# Designing a nanobody against a DUF6504 protein

Our target is the DUF6504 domain-containing protein from a Microbacteriaceae bacterium.

Target sequence: MGRIDEAVAVLVDHEGAPTLFRWREKDYQVSSRPVRWFARAEWWAGERAHRGIGSGVLEVEMWRFLATADGSKTSFELLHNSAANSWKLLRRFE

Starting nanobody, numbered sequentially along the chain: QVQLQESGGGLVQAGGSLRLSCATSTHSLSDYVMAWFRQAPGKEREFVAVLGWSGTYKDYANSVKNRFTISRDNAKNTVYLQMNSLKPEDTAVYYCAADGGGQMSIGGGYFENWGQGTQVTVSS

This is the structural model for those sequences.
Amino acid sequence: MGRIDEAVAVLVDHEGAPTLFRWREKDYQVSSRPVRWFARAEWWAGERAHRGIGSGVLEVEMWRFLATADGSKTSFELLHNSAANSWKLLRRFE
Amino acid sequence: QVQLQESGGGLVQAGGSLRLSCATSTHSLSDYVMAWFRQAPGKEREFVAVLGWSGTYKDYANSVKNRFTISRDNAKNTVYLQMNSLKPEDTAVYYCAADGGGQMSIGGGYFENWGQGTQVTVSS
């Protein structure tokens, strides 16, 4: 169970929840109700100059679900960058 | 940029069938998630069907389930929408869409590549 950190292409439903993603040439169909949460992150890199006026906390949108490829179910954790509409696969659980 | 061309629209009596086609000469459609959307006059564009990259994953709007089938012929590089048991409510311009990266959404129309549309009119 190592860290992954790879961009993935994701199809989302009307509510923005993952339904299908592609990773390393395999298609994974979401087979459980995805769980969404937000993780806190410190925003301090190149934007520190604005810290003294209305500083915000950067939250990262996280998703966890079971997905199926070739009949096997695996649990995955994805990160969604809402501003860029981009996704990364962070973990695969056994 | 994928240049998509729809065809196969027309006028049909209620209960009839049509097959729409979506093709391109510029790219292999098997590298894309493919979808059909439709828009009736005065209404917002709505999702109809989606086909995953491999062609195994398919999903449909509830209003068309069991009547419409999305499919792809890789040899012809063409995606189809077979529409059976057509109703007057199916009257709309039908659009083909394709996207291979980032995020695609059935709810928000986040597909990057769109055809110009083909008219389907179902008379009662």

Every structure and every effect on binding here is a computer prediction, not a measurement.

## The center of CDR3

We begin in the binder's CDR3 with Q103→R, and predicted binding is weaker. Glutamine lies against target V12, N85 and W87 and hydrogen-bonds to H80 and W87. Arginine keeps only the N85 contact, and binder G102 and M104 lose their backbone bonds to target V10. The longer, charged side chain probably unsettles the loop. The starting design remains our template, the best so far.

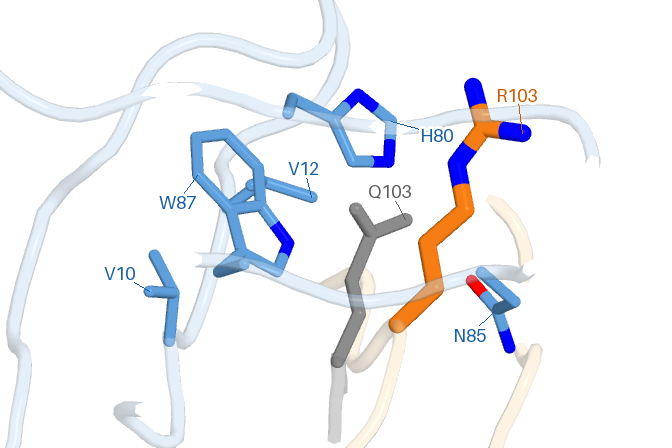
Q103→R near target V10, V12, H80, N85 and W87, with the old side chain gray, the new one orange and target residues blue. Throughout, dashed lines are the polar contacts of just the one model drawn; only those that persist from model to model count as bonds in the text.

At the same position, Q103→H is predicted to be advantageous. Histidine retains the contacts with target V12, N85 and W87 and the hydrogen bond to W87, while giving up the bond to H80. Perhaps a compact, polar ring fits here with less flexibility to lose. H103 joins the template.

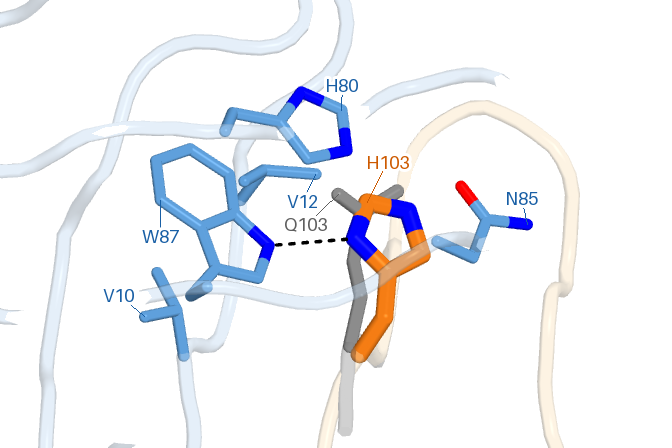
Q103→H beside target V10, V12, H80, N85 and W87.

One residue along, M104→L brings a large predicted loss. The backbone bonds to target V10 and V12 survive, but methionine rests against A9, V10 and L11, whereas leucine reaches only L11. Binder I106 also loses target H14. Both side chains are hydrophobic, so methionine's flexible, unbranched shape may be what matters.

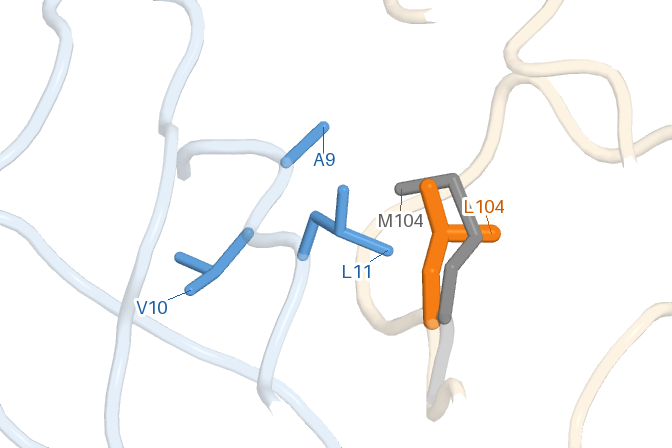
M104→L beside target A9, V10 and L11.

Our next step, H103→F, is predicted to be very damaging. Phenylalanine still meets target V12, N85 and W87, but it cannot make histidine's hydrogen bond to W87. A ring alone is apparently not enough, and we keep histidine.

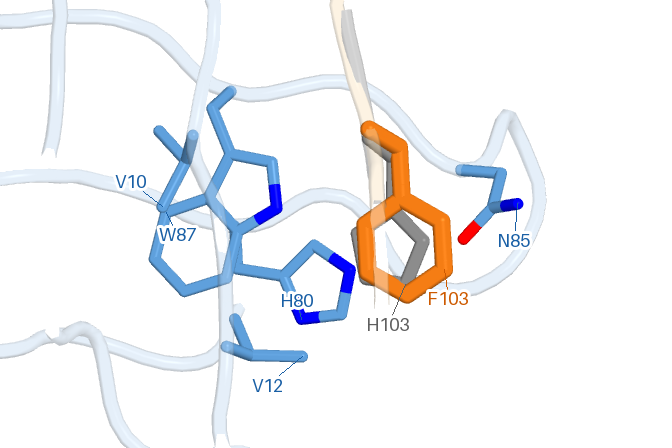
H103→F among target V10, V12, H80, N85 and W87.

## Across the binding loops

Now we combine Y57→Q in CDR2 with G101→D and Y110→F in CDR3, and predicted binding is much weaker. In the template, Y57 leans on target L20 and Q29, while G101 and Y110 just graze target A9 and N85, respectively. The variant cannot be placed reliably on the target, so we have no new contacts to compare and cannot single out a substitution.

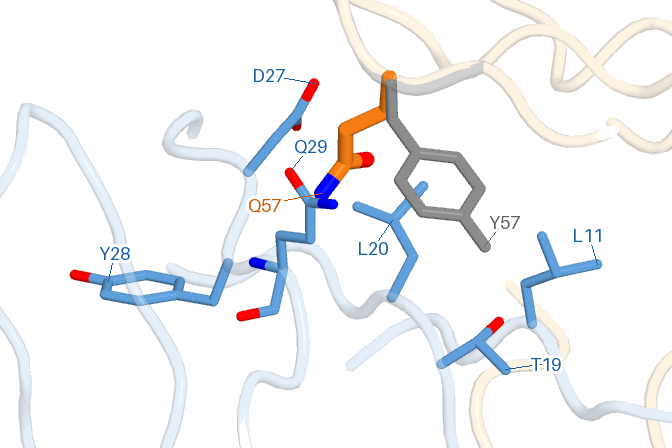
Y57→Q, laid onto the template's pose, near target L11, L20, D27 and Q29.

Within CDR3, G102→Y, S105→Q and I106→Y together give a predicted loss. Y102 adds contacts with target V8 and A9. Q105, replacing a loosely engaged serine, meets target V12 and hydrogen-bonds to the backbone of D13 and H14. Y106 covers target L11, V12 and D13, but loses isoleucine's contact with H14. The interface looks richer, so the contacts do not readily explain the result.

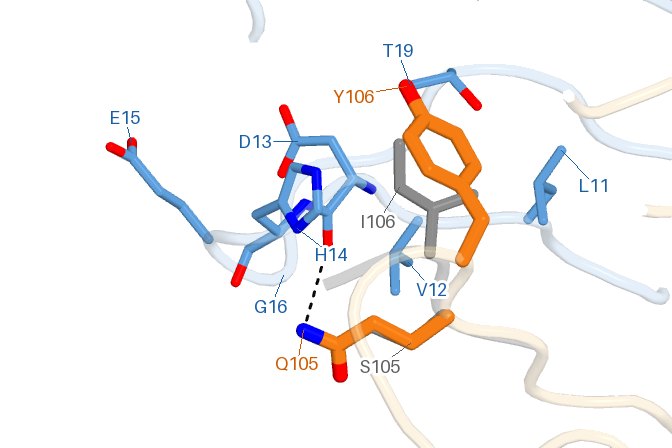
I106→Y and S105→Q along target L11, V12, D13 and H14.

Next come S30→N in CDR1 with G100→S and E112→Q in CDR3, and predicted binding is stronger. None of the old residues has a steady target contact. Afterwards, N30 makes a backbone hydrogen bond to target R22, and binder Y110 gains a hydrogen bond to target N85, while S100 and Q112 remain unengaged. The new bonds may help, though we cannot divide the credit among the substitutions. All three enter the template.

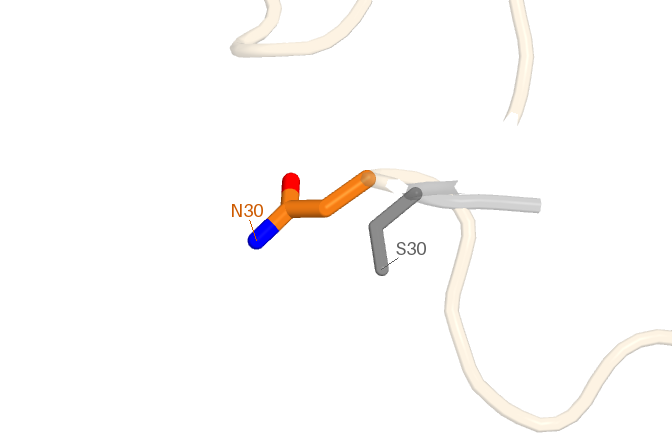
S30→N, with no target residue near enough to draw.

In CDR2, Y57→P is predicted to be severely damaging. Tyrosine spans target L11, L20 and Q29, and proline keeps only the latter two. Binder I106 and F111 now meet target L11, while binder Y110 stops packing against target N85. Proline's short reach and constrained backbone plausibly shift how the loops sit.

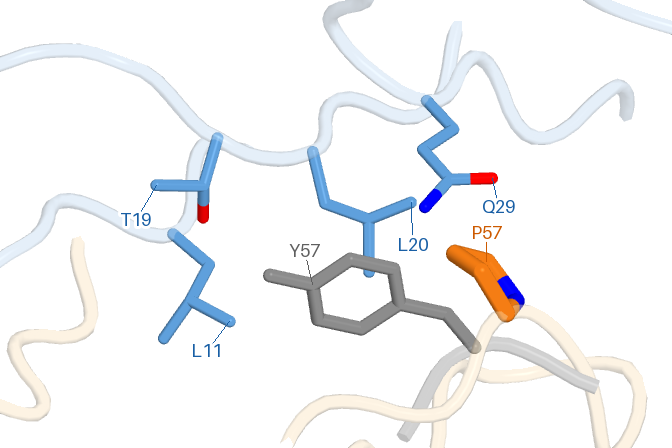
Y57→P beside target L11, T19, L20 and Q29.

Back in CDR3, I106→N weakens predicted binding. The backbone bond to target V12 and the contact with D13 persist, but the H14 contact goes, as does the bond from binder Y110 to target N85. Isoleucine's nonpolar surface may suit the H14 ring better than a small amide does.

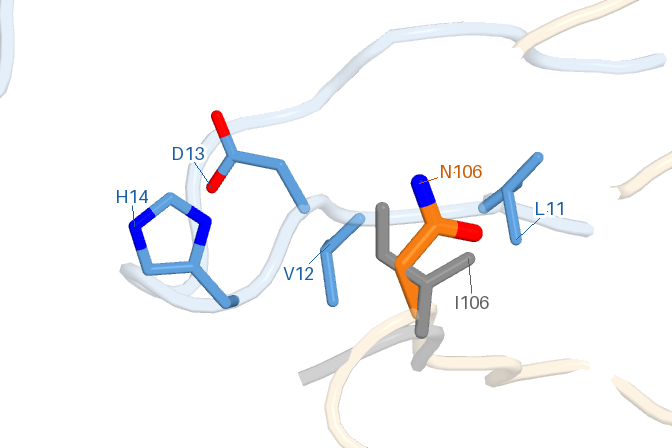
I106→N beside target L11, V12, D13 and H14.

The next step joins N30→D in CDR1 to G102→A and Y110→L in CDR3, and it is predicted to be tolerated, with binding about level. Positions 30 and 102 keep their bonds to target R22 and V10, which makes sense for bonds made through the backbone. L110 only brushes target N85, losing tyrosine's packing and hydrogen bond. Either those are dispensable or the other substitutions compensate. The template stays as it is.

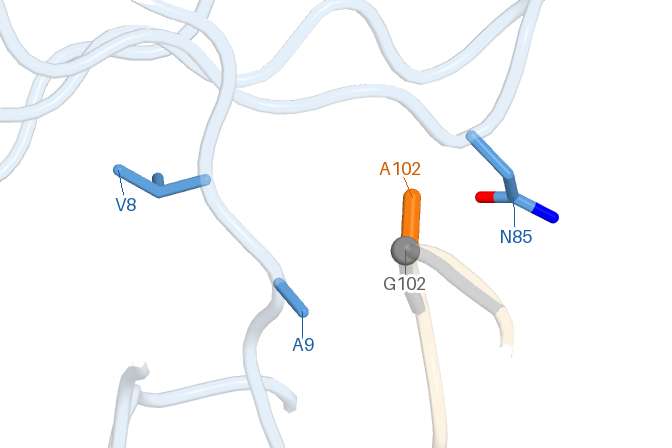
G102→A near target V8, A9 and N85.

With W53→F in CDR2, plus G102→A and S105→D in CDR3, we see a predicted loss. Tryptophan stretches across target A9, L20, F21, R22 and D27, while phenylalanine reaches only R22 and D27. A102 keeps its backbone bond, and new contacts appear, including D105 against target V12, but binder I106 and Y110 lose target H14 and N85. The smaller ring is a reasonable suspect, although this step does not isolate it.

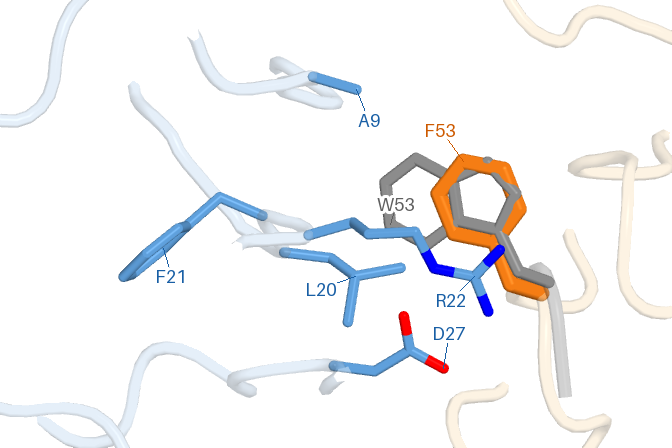
W53→F against target A9, L20, F21, R22 and D27.

## CDR3 around target V12

On its own, S105→V makes predicted binding much weaker. Serine only skims target L11, V12 and D13, whereas valine presses against V12. Binder I106 trades target H14 for L11 and T19, binder V50 loses target L11, and binder Y110 loses its bond to target N85. A branched side chain here seems to push its neighbors out of position.

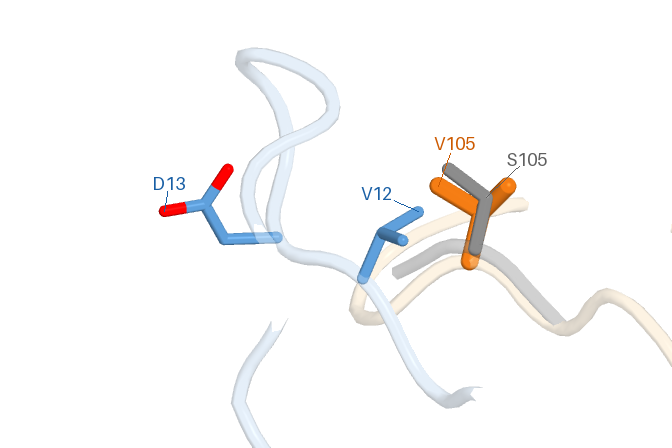
S105→V beside target V12 and D13.

We then try H103→Y, and the predicted loss is large. Tyrosine keeps histidine's contacts with target V12, N85 and W87 and adds H80, yet it makes no hydrogen bond to W87 despite its hydroxyl. As with phenylalanine, the larger ring probably offers no polar atom where one is needed.

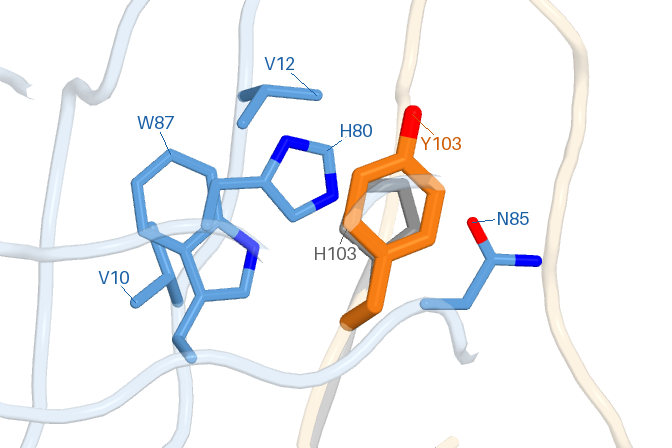
H103→Y among target V10, V12, H80, N85 and W87.

## CDR2 and CDR3, from rim to center

In CDR2, G52→N is predicted to be damaging. Glycine sits at the fringe of target L20, and asparagine makes only glancing contact with L20 and D27. Elsewhere, binder I106 and F111 settle against target L11, and binder Y110 loses its packing on target N85. We saw the same shifts with proline at 57, which suggests an indirect effect on the loops.

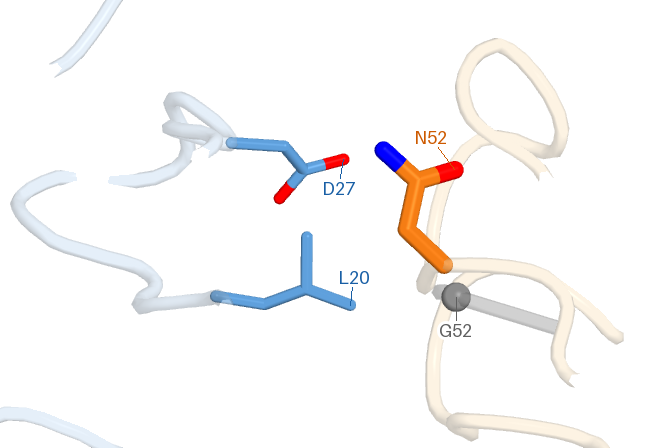
G52→N near target L20 and D27.

Combining T56→S in CDR2 with H103→N and Y110→W in CDR3 leaves predicted binding far weaker. Position 56 remains on the margin of target Q29. N103 hydrogen-bonds to target N85 and W87 but no longer reaches V12, and W110 rests on target N85 without tyrosine's hydrogen bond. Bonding to W87 may be insufficient without the V12 contact, though the other substitutions could also be responsible.

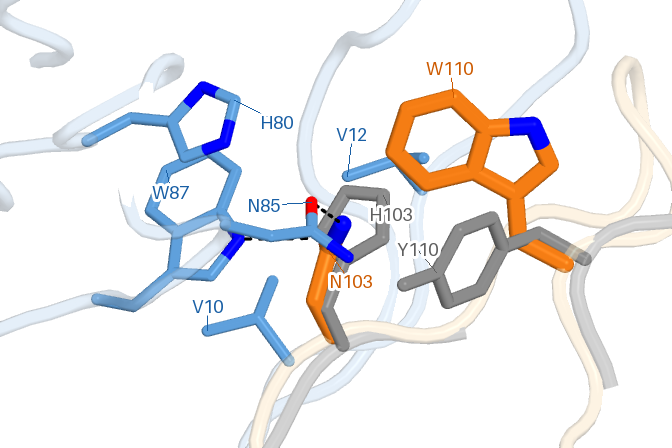
H103→N and Y110→W with target V10, V12, H80, N85 and W87.

Further along CDR3, F111→Y produces a large predicted loss. Either ring makes only faint contact with target L11. Binder I106 gains a contact with that leucine, and binder Y110 loses its bond to target N85. These changes hardly account for the size of the effect; perhaps the added hydroxyl disturbs the loop's own packing.

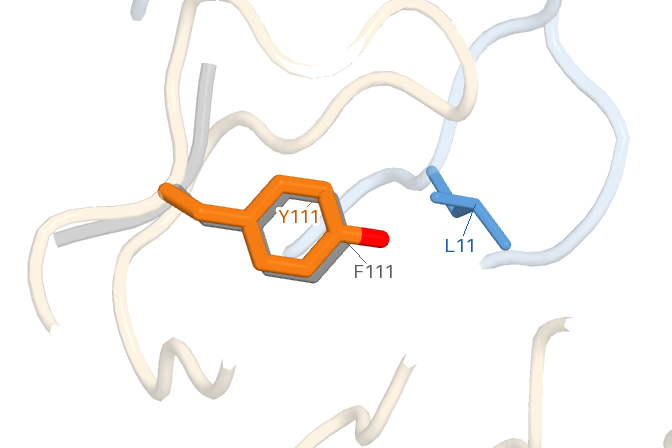
F111→Y near target L11.

Taking W53→D in CDR2 together with H103→L and F111→W in CDR3 is predicted to be highly damaging. No dependable binding arrangement emerges, so we can reason only from the template. We remove the broad ring covering target A9, L20, F21, R22 and D27, remove the hydrogen-bonding partner of target W87, and enlarge a residue at the edge of target L11. Any of these could contribute.

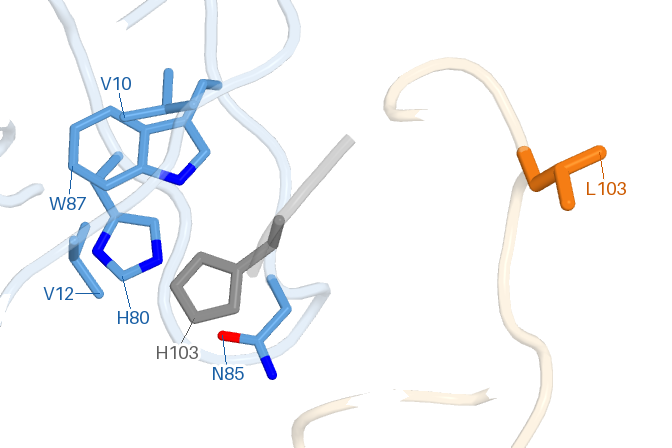
H103→L, laid onto the template's pose, near target V10, V12, H80, N85 and W87.

## The whole interface

Our best design carries S30→N, G100→S, Q103→H and E112→Q. Its predicted binding is much stronger than that of the starting nanobody, and its interface is modelled with confidence.

Final sequence: QVQLQESGGGLVQAGGSLRLSCATSTHSLNDYVMAWFRQAPGKEREFVAVLGWSGTYKDYANSVKNRFTISRDNAKNTVYLQMNSLKPEDTAVYYCAADSGGHMSIGGGYFQNWGQGTQVTVSS

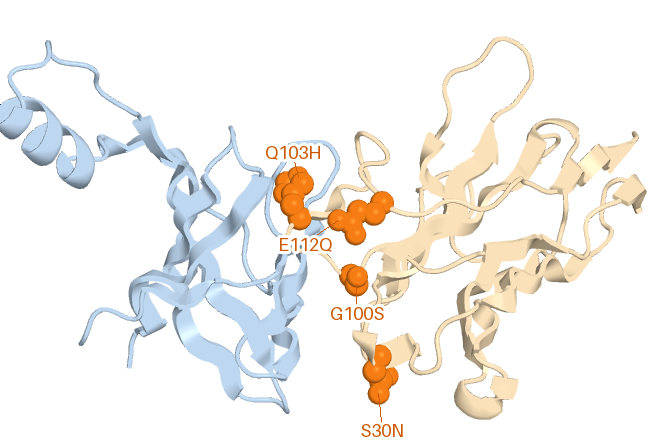
The final complex, with the target pale blue, the binder pale orange and side chains that differ from the start as orange spheres.

So what does this target want? The predictions favor a CDR3 whose backbone, at positions 102, 104 and 106, hydrogen-bonds to the target strand at V10 and V12. At binder 103 they favor histidine, a compact, polar residue that both touches target V12 and bonds to W87. They prefer flexible methionine at 104 against target L11, and isoleucine at 106 against target D13 and H14.

In CDR2, they favor broad aromatic side chains: W53 over target A9, L20, F21, R22 and D27, and Y57 over target L11, L20 and Q29. Binder S54 bonds to target D27, while binder V50 and framework F47 meet target L11 and H14, though none of these three is varied. Binder N30 and Y110 add bonds to target R22 and N85, but appear replaceable in at least one combination.

The predictions argue against arginine, phenylalanine or tyrosine at binder 103, leucine at 104, asparagine at 106 and proline at 57. They also favor leaving the binder's G52, S105 and F111 alone: these residues scarcely meet the target, yet even modest enlargements weaken predicted binding.